# Mutating a minibinder against Rhizopus hydroxyacylglutathione hydrolase

A lone tryptophan ends the target chain, offering a broad aromatic surface just beyond a β-strand. The target is hydroxyacylglutathione hydrolase from Rhizopus, possibly only one domain of it, and its partner is a 66-residue minibinder. All structures and outcomes here are computed, and none has been measured in an experiment.

Target sequence: MIVKPVPCLQDNYAYLLLDQASKKAAVVDPVEPDNVFKALESYPDYTLSMILTTHHHYDHAGGNAKLLSKLSVPCYGGSNQVKAVTNVIKANETIRLGNIQIRALATAGHTMDHICYFAQENDDHAVFTGDW

Starting binder: GRETFIIPFPKFKKANFKKIIKKFLKELPEEKREKYEKLIEKFLEEGPEASDEYYVDGGYIEFFSN

Computed backbone of the complex, before any changes:
């Protein structure tokens, strides 16, 4: 799996999570969708297939509606407070991005709806922590 | 394999990073946990350039497995 940080705003990041086998991508906290689409130009054979949102604050969820206006994909988040959420995900639920398993870790503390996403592909692991 | 923490550097020092690390270590094979725990403590105490076994970027931290 490939992880690509995408700088957004002054001190935020979106992240691309790329499954090399299926050529599918997930994006984490795409606050500035244009920056995400620009980064995807380096991966022209990949298809963006989902949004993963760590919590409802603007600097994480604030780009969801704009991205979804251009692409119809599932938008995951920990509660209905997440802007433009389509799929509320519960603690320990899993989703798949091709060969990558993504598990939701409930991490209330920064916000009540805060989720860390734990990605695994074979012996490779990544955790997307947001602001937790 | 490798283990990657996806947080903006230096923001992870402000948060419950030790709690996140404990949860992450529990998801790893038991034989890897002691190694990564030591590397993480080294990073926290000595900073981003103290070892070739981790890489730090403004967007994330990557820990390497041998």
């Amino acid at each position: 799996m490939i992880v690509k940080p995408v700088p957004c705003l002054q001190d935020n990041y979106a992240y691309l999570l790329l499954d090399q086998a299926s050529k599918k991508a997930a994006v984490v906290d795409p606050v500035e969708p244009d920056n995400v689409f620009k980064a995807l130009e380096s991966y022209p054979d990949y298809t963006l297939s989902m949004i993963l949102t760590t919590h409802h604050h603007y600097d994480h969820a604030g780009g969801n509606a704009k991205l979804l206006s251009k692409l119809s994909v599932p938008c995951y988040g920990g509660s209905n407070q997440v802007k433009a959420v389509t799929n509320v995900i519960k603690a320990n639920e899993t989703i798949r991005l091709g060969n990558i398993q993504i598990r939701a870790l409930a991490t209330a503390g920064h916000t009540m709806d805060h989720i860390c996403y734990f990605a695994q592909e074979n012996d490779d692991h990544a955790v997307f922590t947001g602001d937790w | 394999g490798r283990e990657t923490f996806i947080i903006p550097f230096p923001k992870f020092k402000k948060a419950n990073f030790k709690k996140i690390i404990k949860k992450f270590l529990k998801e790893l094979p038991e034989e890897k946990r002691e190694k990564y725990e030591k590397l993480i403590e080294k990073f926290l105490e000595e900073g981003p350039e103290a070892s070739d076994e981790y890489y730090v970027d403004g967007g994330y931290i990557e820990f390497f497995s041998n």

In the starting model, the binder's first strand pairs with target residues His125 to Thr129, while its first helix lies against the target's Phe118 and that tryptophan, Trp132. Each round mutates the baseline, meaning the best design so far.

## Round 1: p.Ile20Trp

Predicted affinity increases greatly with p.Ile20Trp, which enters the baseline. Like isoleucine, this helix tryptophan touches target Thr129 and Trp132, but it also hydrogen-bonds to the latter's backbone. The binder shifts, so that its Ile6 pairs with target His125 and Val127 instead of Val127 and Thr129. The gain may reflect this rearrangement as much as the new ring.

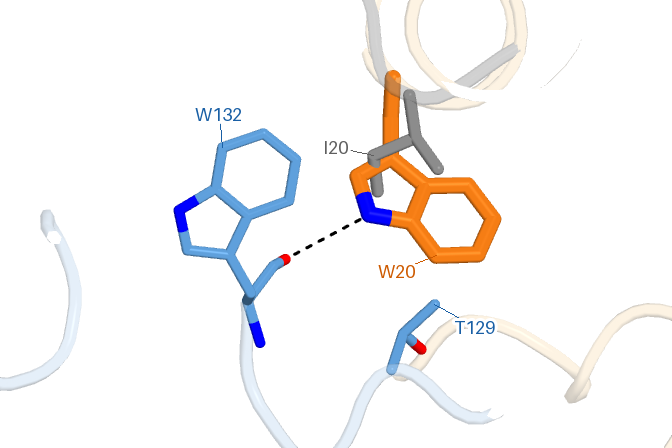
Binder p.Ile20Trp beside target Thr129 and Trp132, with the old binder laid onto the new pose (old side chain gray, new orange, target blue). Here and below, any dashes link polar atoms that lie close in one sampled model; the text counts only contacts that most of the models share.

## Round 2: p.Thr4Asn + p.Ile6Met + p.Ile7Arg + p.Phe24Tyr

The combination p.Thr4Asn + p.Ile6Met + p.Ile7Arg + p.Phe24Tyr scores far below the baseline and is dropped. The variant cannot be placed reliably, so its contacts are unknown. Three mutations alter the pairing strand, and the fourth adds a hydroxyl to a helix ring that sits among target Leu105, Cys116 and Val127. Either region could be responsible.

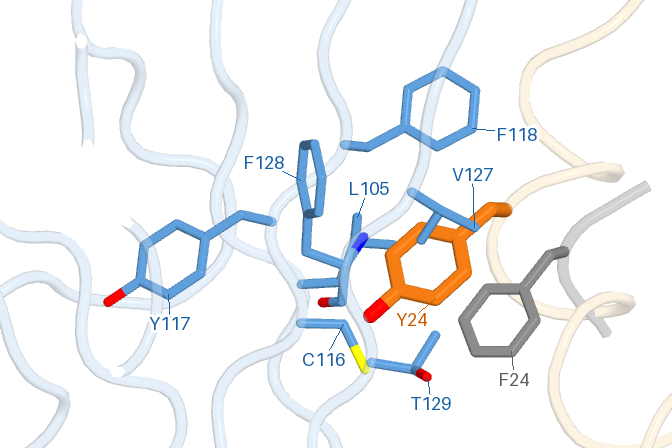
Binder p.Phe24Tyr, laid onto the earlier pose, among target Leu105, Cys116, Phe118 and Val127.

## Round 3: p.Pro8Ala

The mutation p.Pro8Ala is predicted to improve binding and is kept. Proline rests against target Val127 and Thr129 but lacks the amide hydrogen used in strand pairing. Alanine forms backbone hydrogen bonds with both and touches target Tyr15 and Phe128. Extending the paired stretch of the binder's first strand probably explains the gain.

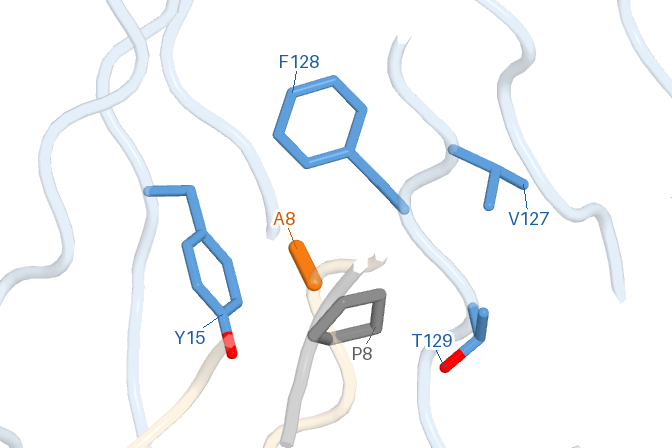
Binder p.Pro8Ala with target Tyr15, Val127, Phe128 and Thr129.

## Round 4: p.Glu27Tyr

The change p.Glu27Tyr is predicted to be tolerated, scoring about level with the baseline, which stays. This helix position loses its salt bridge to target Arg103 but still leans on target Leu105 and Phe118. Aromatic packing may compensate for the missing charge pair.

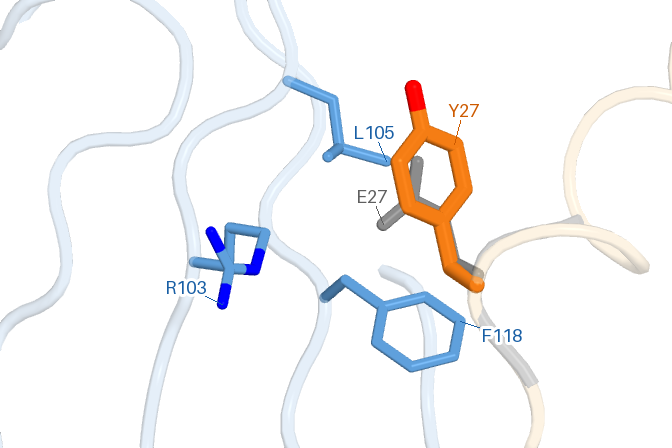
Binder p.Glu27Tyr near target Arg103, Leu105 and Phe118.

## Round 5: p.Glu3Lys + p.Phe5Gln + p.Ile7Leu + p.Tyr60Phe

Together, p.Glu3Lys + p.Phe5Gln + p.Ile7Leu + p.Tyr60Phe are predicted to be severely damaging and are discarded. No dependable binding arrangement emerges. In the baseline, binder Phe5 covers target Phe118, His125 and Val127 from the first strand. Replacing it with polar glutamine is a plausible cause, though it is not tested alone.

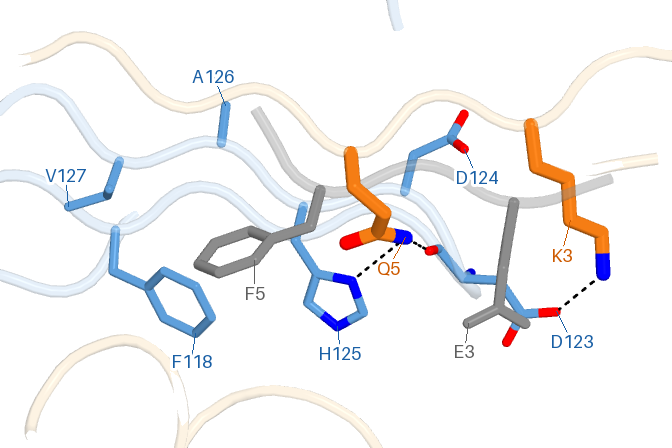
Binder p.Phe5Gln + p.Glu3Lys with target Phe118, Asp123, His125 and Val127.

## Round 6: p.Ala8Met + p.Gly59Pro

With p.Ala8Met + p.Gly59Pro, predicted affinity decreases sharply, and the baseline stands. Methionine preserves strand pairing and reaches target Val3, which binder Ile6 stops touching. In the loop, proline gains packing but gives up glycine's backbone hydrogen bond to target Tyr15. Crowding, the lost bond or both may outweigh the added contacts.

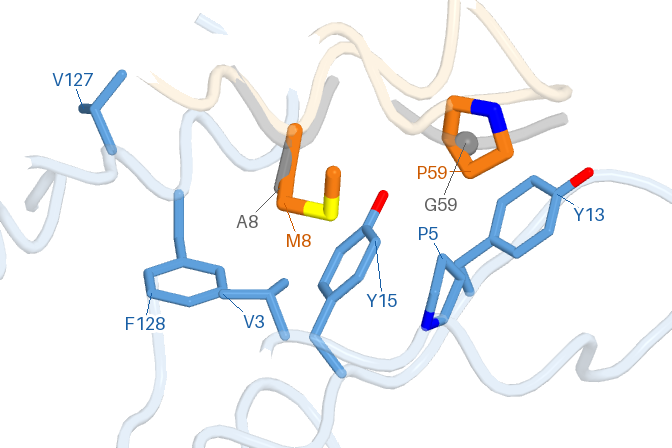
Binder p.Ala8Met + p.Gly59Pro with target Val3, Pro5, Tyr13, Tyr15 and Phe128.

## Round 7: p.Ile7Val + p.Lys11Glu + p.Glu27Arg + p.Tyr60Asn

The set p.Ile7Val + p.Lys11Glu + p.Glu27Arg + p.Tyr60Asn is predicted to impair binding greatly and is dropped. Binder loop residue 11 loses its salt bridge to target Asp59 and brings a negative charge near target Asp131. Binder Arg27 likewise faces a matching charge in target Arg103. The new valine and asparagine both stay in contact, making repulsion the likelier explanation.

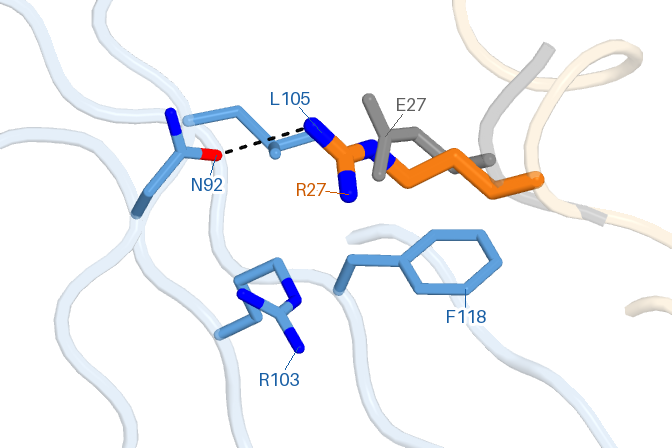
Binder p.Glu27Arg beside target Asn92, Arg103, Leu105 and Phe118.

## Round 8: p.Lys32Leu

On its own, p.Lys32Leu scores below the baseline and is not kept. The lysine, in the binder's second helix, forms a salt bridge with target Asp123, whereas leucine lies against target Phe118 and His125. Binder Phe5 loses touch with target Phe118, and binder Phe24 with target Cys116, so disturbed neighbors may matter alongside the charge.

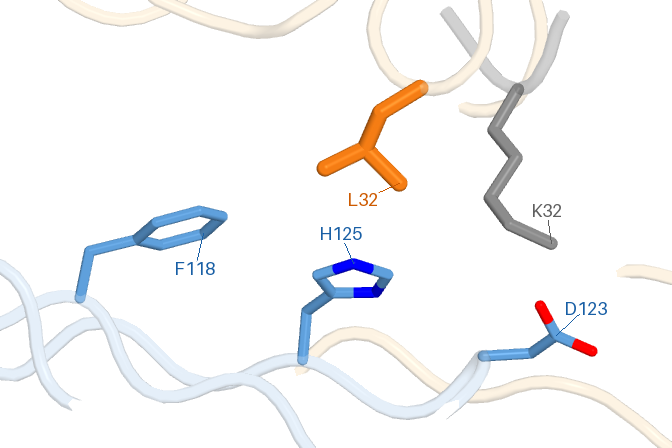
Binder p.Lys32Leu with target Phe118, Asp123 and His125.

## Round 9: p.Gly59Phe

Predicted affinity decreases with p.Gly59Phe, so glycine stays. Phenylalanine retains the backbone bond to target Tyr15 and adds packing against target Pro5 and Tyr13. However, binder Pro10 loses target Tyr13, and binder Lys11 loses its salt bridge to target Asp59. The ring appears to gain its place at another loop's expense.

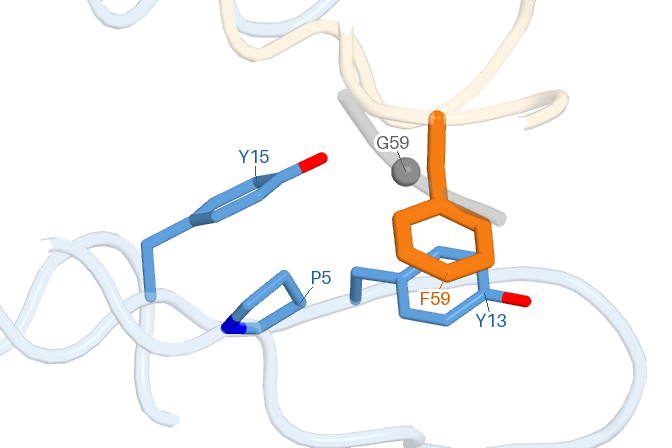
Binder p.Gly59Phe near target Pro5, Tyr13 and Tyr15.

## Round 10: p.Phe9Val + p.Tyr60Val

The pair p.Phe9Val + p.Tyr60Val is predicted to be advantageous and joins the baseline. Where the first strand's phenylalanine rests on target Thr129, valine only grazes that residue and target Tyr15. In the third strand, binder Val60 keeps target Pro5 and trades target Val3 for Tyr15. These contacts do not readily explain the gain.

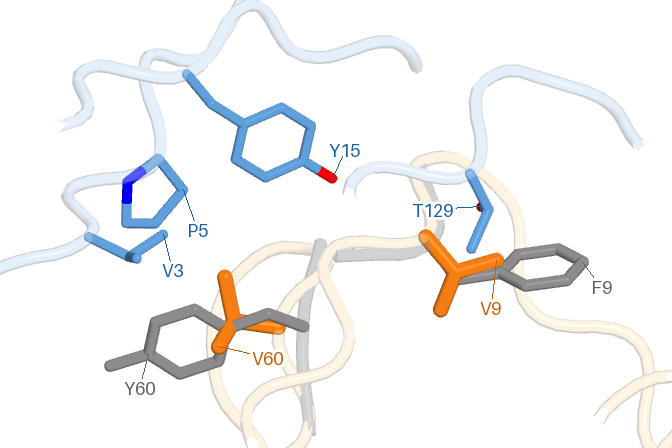
Binder p.Tyr60Val + p.Phe9Val with target Val3, Pro5, Tyr15 and Thr129.

## Round 11: p.Ala8Glu + p.Lys32Tyr

The variant p.Ala8Glu + p.Lys32Tyr scores far below the baseline and is set aside. Glutamate hydrogen-bonds to the backbone of target Thr129 and Gly130, but loses alanine's strand pairing with Thr129 and its contact with target Phe128. Tyrosine exchanges the salt bridge to target Asp123 for a hydrogen bond to target Gln120. A charge beside the target's aromatic rings may be costly, although the effects cannot be separated.

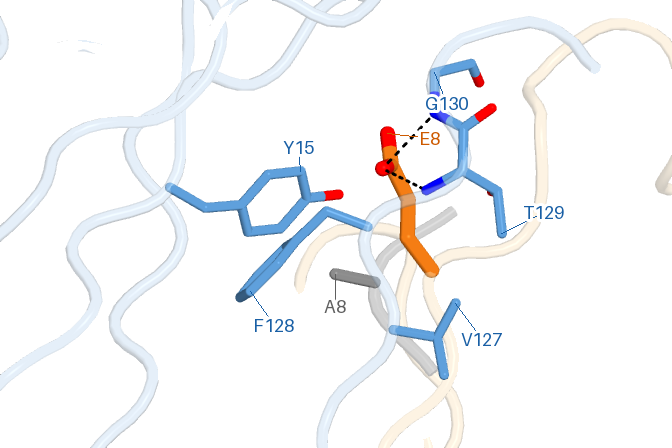
Binder p.Ala8Glu among target Tyr15, Val127, Phe128, Thr129 and Gly130.

## Round 12: p.Glu3Met + p.Ile6Gln + p.Glu27Asn + p.Val60Ile

Combining p.Glu3Met + p.Ile6Gln + p.Glu27Asn + p.Val60Ile is predicted to be strongly damaging, and none is retained. Packing at the mutated positions largely survives. Yet binder Gln6 sets a polar amide against nonpolar target Val3 and Ala126, and binder Asn27 cannot form the salt bridge to target Arg103. Similar contacts may thus conceal poorer chemistry.

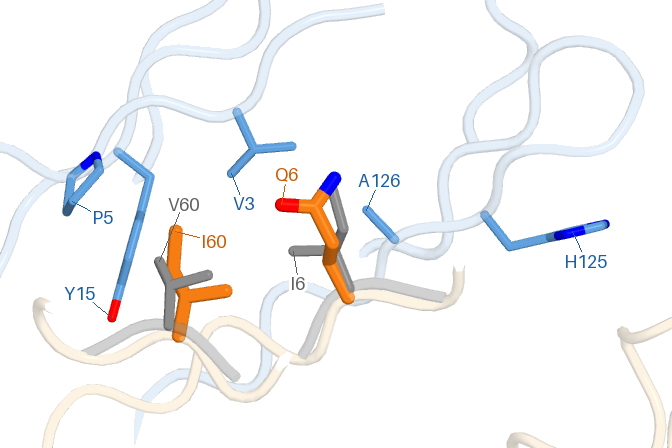
Binder p.Ile6Gln + p.Val60Ile with target Val3, Pro5, Tyr15, His125 and Ala126.

## Round 13: p.Val9Leu + p.Phe24Met + p.Glu27Met + p.Lys32Gln

For p.Val9Leu + p.Phe24Met + p.Glu27Met + p.Lys32Gln, predicted affinity decreases, leaving the baseline unchanged. Binder Met24 still reaches target Leu105 and Trp132 but misses target Cys116, Val127 and Thr129, suggesting that a flexible chain fills this space less well than a ring. The salt bridges from binder positions 27 and 32 also disappear and may contribute.

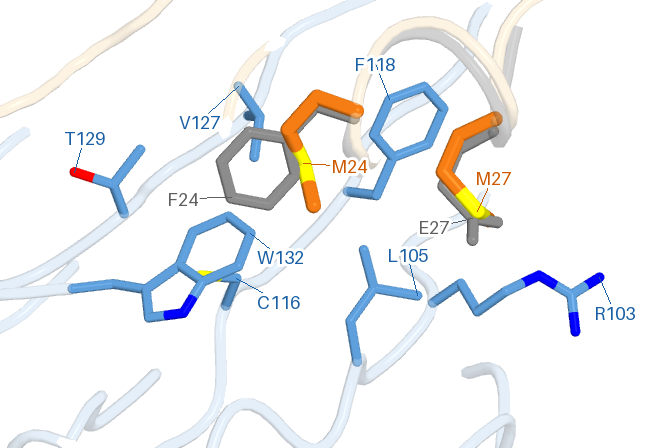
Binder p.Phe24Met + p.Glu27Met among target Arg103, Leu105, Cys116, Phe118 and Trp132.

## Round 14: p.Glu3Thr + p.Trp20Ile + p.Asp57Glu + p.Val60Tyr

The combination p.Glu3Thr + p.Trp20Ile + p.Asp57Glu + p.Val60Tyr scores above the baseline and replaces it. Binder Thr3 touches target Asp123 without glutamate's like charge, while binder Glu57, like the aspartate before it, only brushes target Pro5. The other mutations restore starting residues: Ile20 keeps target Trp132 but loses Thr129, and Tyr60 regains target Val3 in place of Tyr15. Relieved repulsion may help, but no single mutation can be credited.

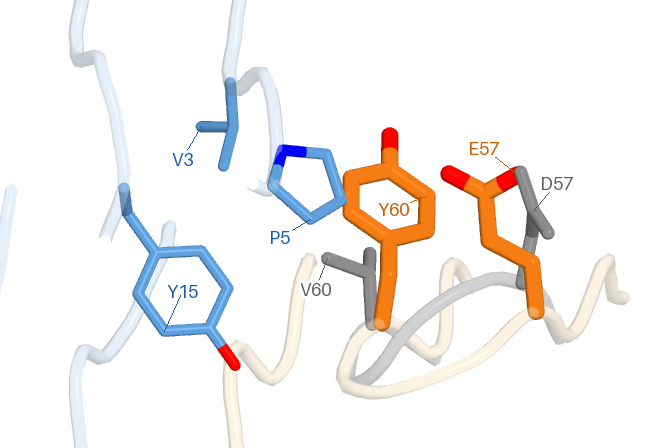
Binder p.Val60Tyr + p.Asp57Glu near target Val3, Pro5 and Tyr15.

## Round 15: p.Arg2Gln + p.Phe5Ile + p.Ala8Leu + p.Glu27Arg

Jointly, p.Arg2Gln + p.Phe5Ile + p.Ala8Leu + p.Glu27Arg are predicted to impair binding severely and are dropped. Binder Ile5 loses the ring's contacts with target Phe118 and Val127, and binder Arg27 again approaches positive target Arg103. Binder Leu8 adds contacts with target Val3 and Val127. Lost packing, repulsion and added bulk are all possible causes.

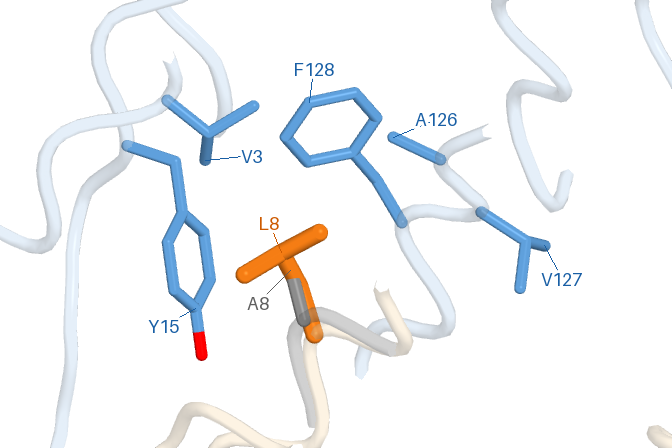
Binder p.Ala8Leu with target Val3, Tyr15, Ala126, Val127 and Phe128.

## Round 16: p.Ala8Leu + p.Lys11His + p.Glu27Trp + p.Tyr60Leu

Predicted affinity decreases steeply with p.Ala8Leu + p.Lys11His + p.Glu27Trp + p.Tyr60Leu, so the baseline holds. Histidine and tryptophan make new contacts but forfeit the salt bridges to target Asp59 and Arg103. Binder Leu8 reaches target Val3, which binder residue 60 no longer touches. Enlarging Ala8 again accompanies a large decline, though never in isolation.

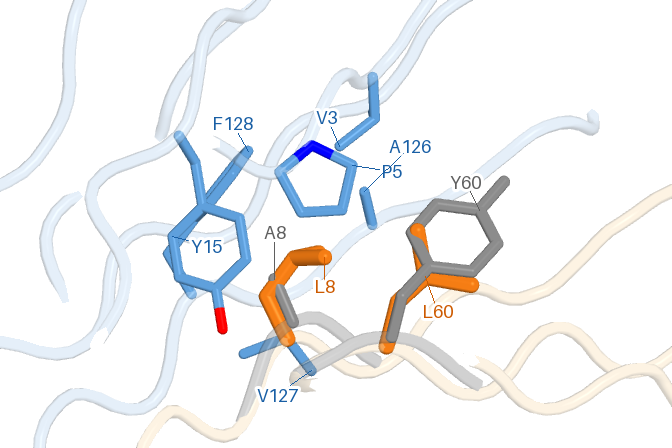
Binder p.Ala8Leu + p.Tyr60Leu beside target Val3, Pro5, Tyr15 and Phe128.

## Round 17: p.Ile6Leu + p.Glu27Asp

The pair p.Ile6Leu + p.Glu27Asp is predicted to be damaging and is not adopted. Leucine reproduces isoleucine's contacts. Aspartate, one methylene shorter than glutamate, scarcely reaches target Arg103 and Phe118 and leaves target Leu105. Unlike tyrosine in round 4, it sacrifices packing as well as the salt bridge, which suggests that reach matters here.

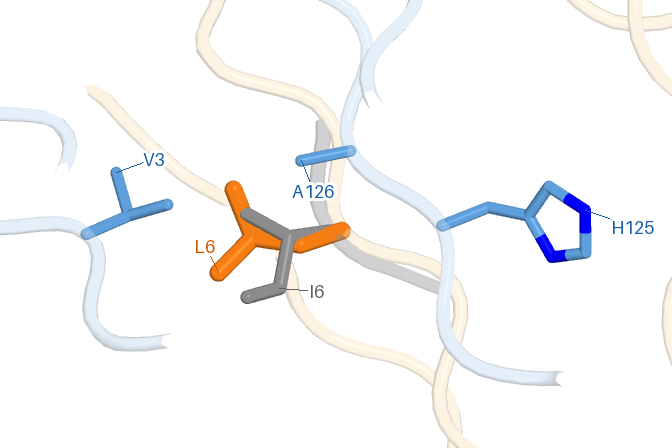
Binder p.Ile6Leu with target Val3, His125 and Ala126.

## Round 18: p.Thr4Ser

Predicted affinity is essentially unchanged by p.Thr4Ser, and threonine stays. Both residues use their backbone to bond with target Asp124 and His125, so threonine's extra methyl group seems to contribute little at this strand position.

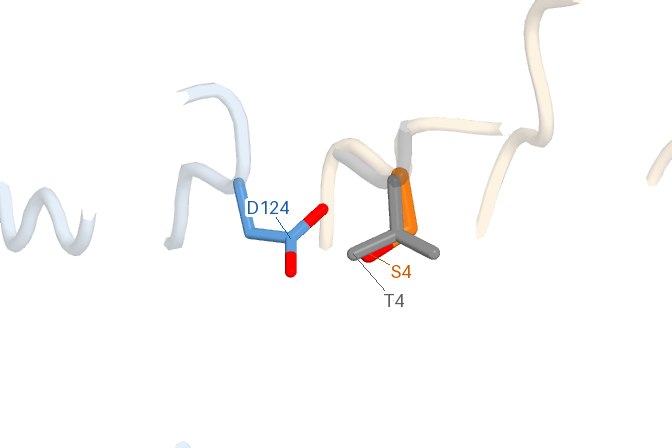
Binder p.Thr4Ser beside target Asp124.

## Round 19: p.Ile6Gln + p.Ala8Phe + p.Asn16Trp + p.Gly58Leu

The variant p.Ile6Gln + p.Ala8Phe + p.Asn16Trp + p.Gly58Leu scores far below the baseline and is discarded. Binder Phe8 reaches target Val3 while binder residues 6 and 60 lose it, consistent with competition for space. The helix tryptophan replaces asparagine's hydrogen bond to target Trp132 with packing, and the loop leucine settles against target Tyr13. Their individual effects remain unresolved.

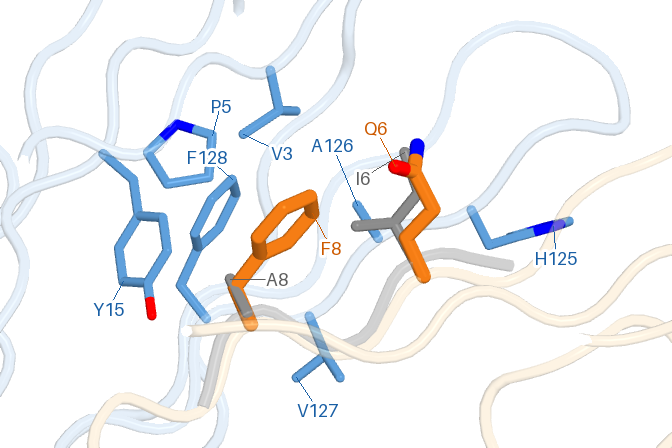
Binder p.Ala8Phe + p.Ile6Gln among target Val3, Tyr15, His125, Ala126 and Phe128.

## The resulting design: p.Glu3Thr + p.Pro8Ala + p.Phe9Val + p.Asp57Glu

The best design comes from round 14. It scores far above the start and has a confidently predicted interface. The strand alignment from round 1 persists even though the binder's Trp20 has reverted to isoleucine.

Final binder: GRTTFIIAVPKFKKANFKKIIKKFLKELPEEKREKYEKLIEKFLEEGPEASDEYYVEGGYIEFFSN

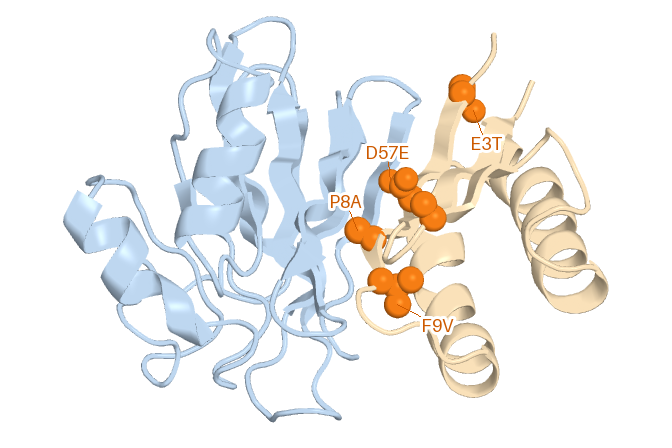
The final complex, with the target pale blue, the binder pale orange and side chains that differ from the start as orange spheres.

## What this target wants from a binder

The predictions favor a binder strand whose positions 4, 6 and 8 pair with the backbone of target His125, Val127 and Thr129. Along it, they favor threonine or serine at 4, an aromatic ring at 5, a nonpolar residue such as isoleucine at 6, and alanine at 8. A neutral residue at 3 may suit nearby target Asp123.

On the binder's helix, they favor Phe24 between target Leu105, Val127 and Trp132, with a hydrophobic residue at 20 also against that tryptophan. Binder position 27 does best with glutamate or tyrosine lying across target Leu105 and Phe118. Elsewhere, the preferred design places its Lys11 by target Asp59, its Gly59 by target Tyr15 and its Tyr60 over target Val3 and Pro5.

Single mutations argue against proline at binder position 8, leucine at 32 and phenylalanine at 59. Less certainly, because the evidence comes from combinations, the predictions disfavor bulk or charge at 8, polar residues at 5 and 6, replacements for Phe24, and charge reversal at 11 or 27.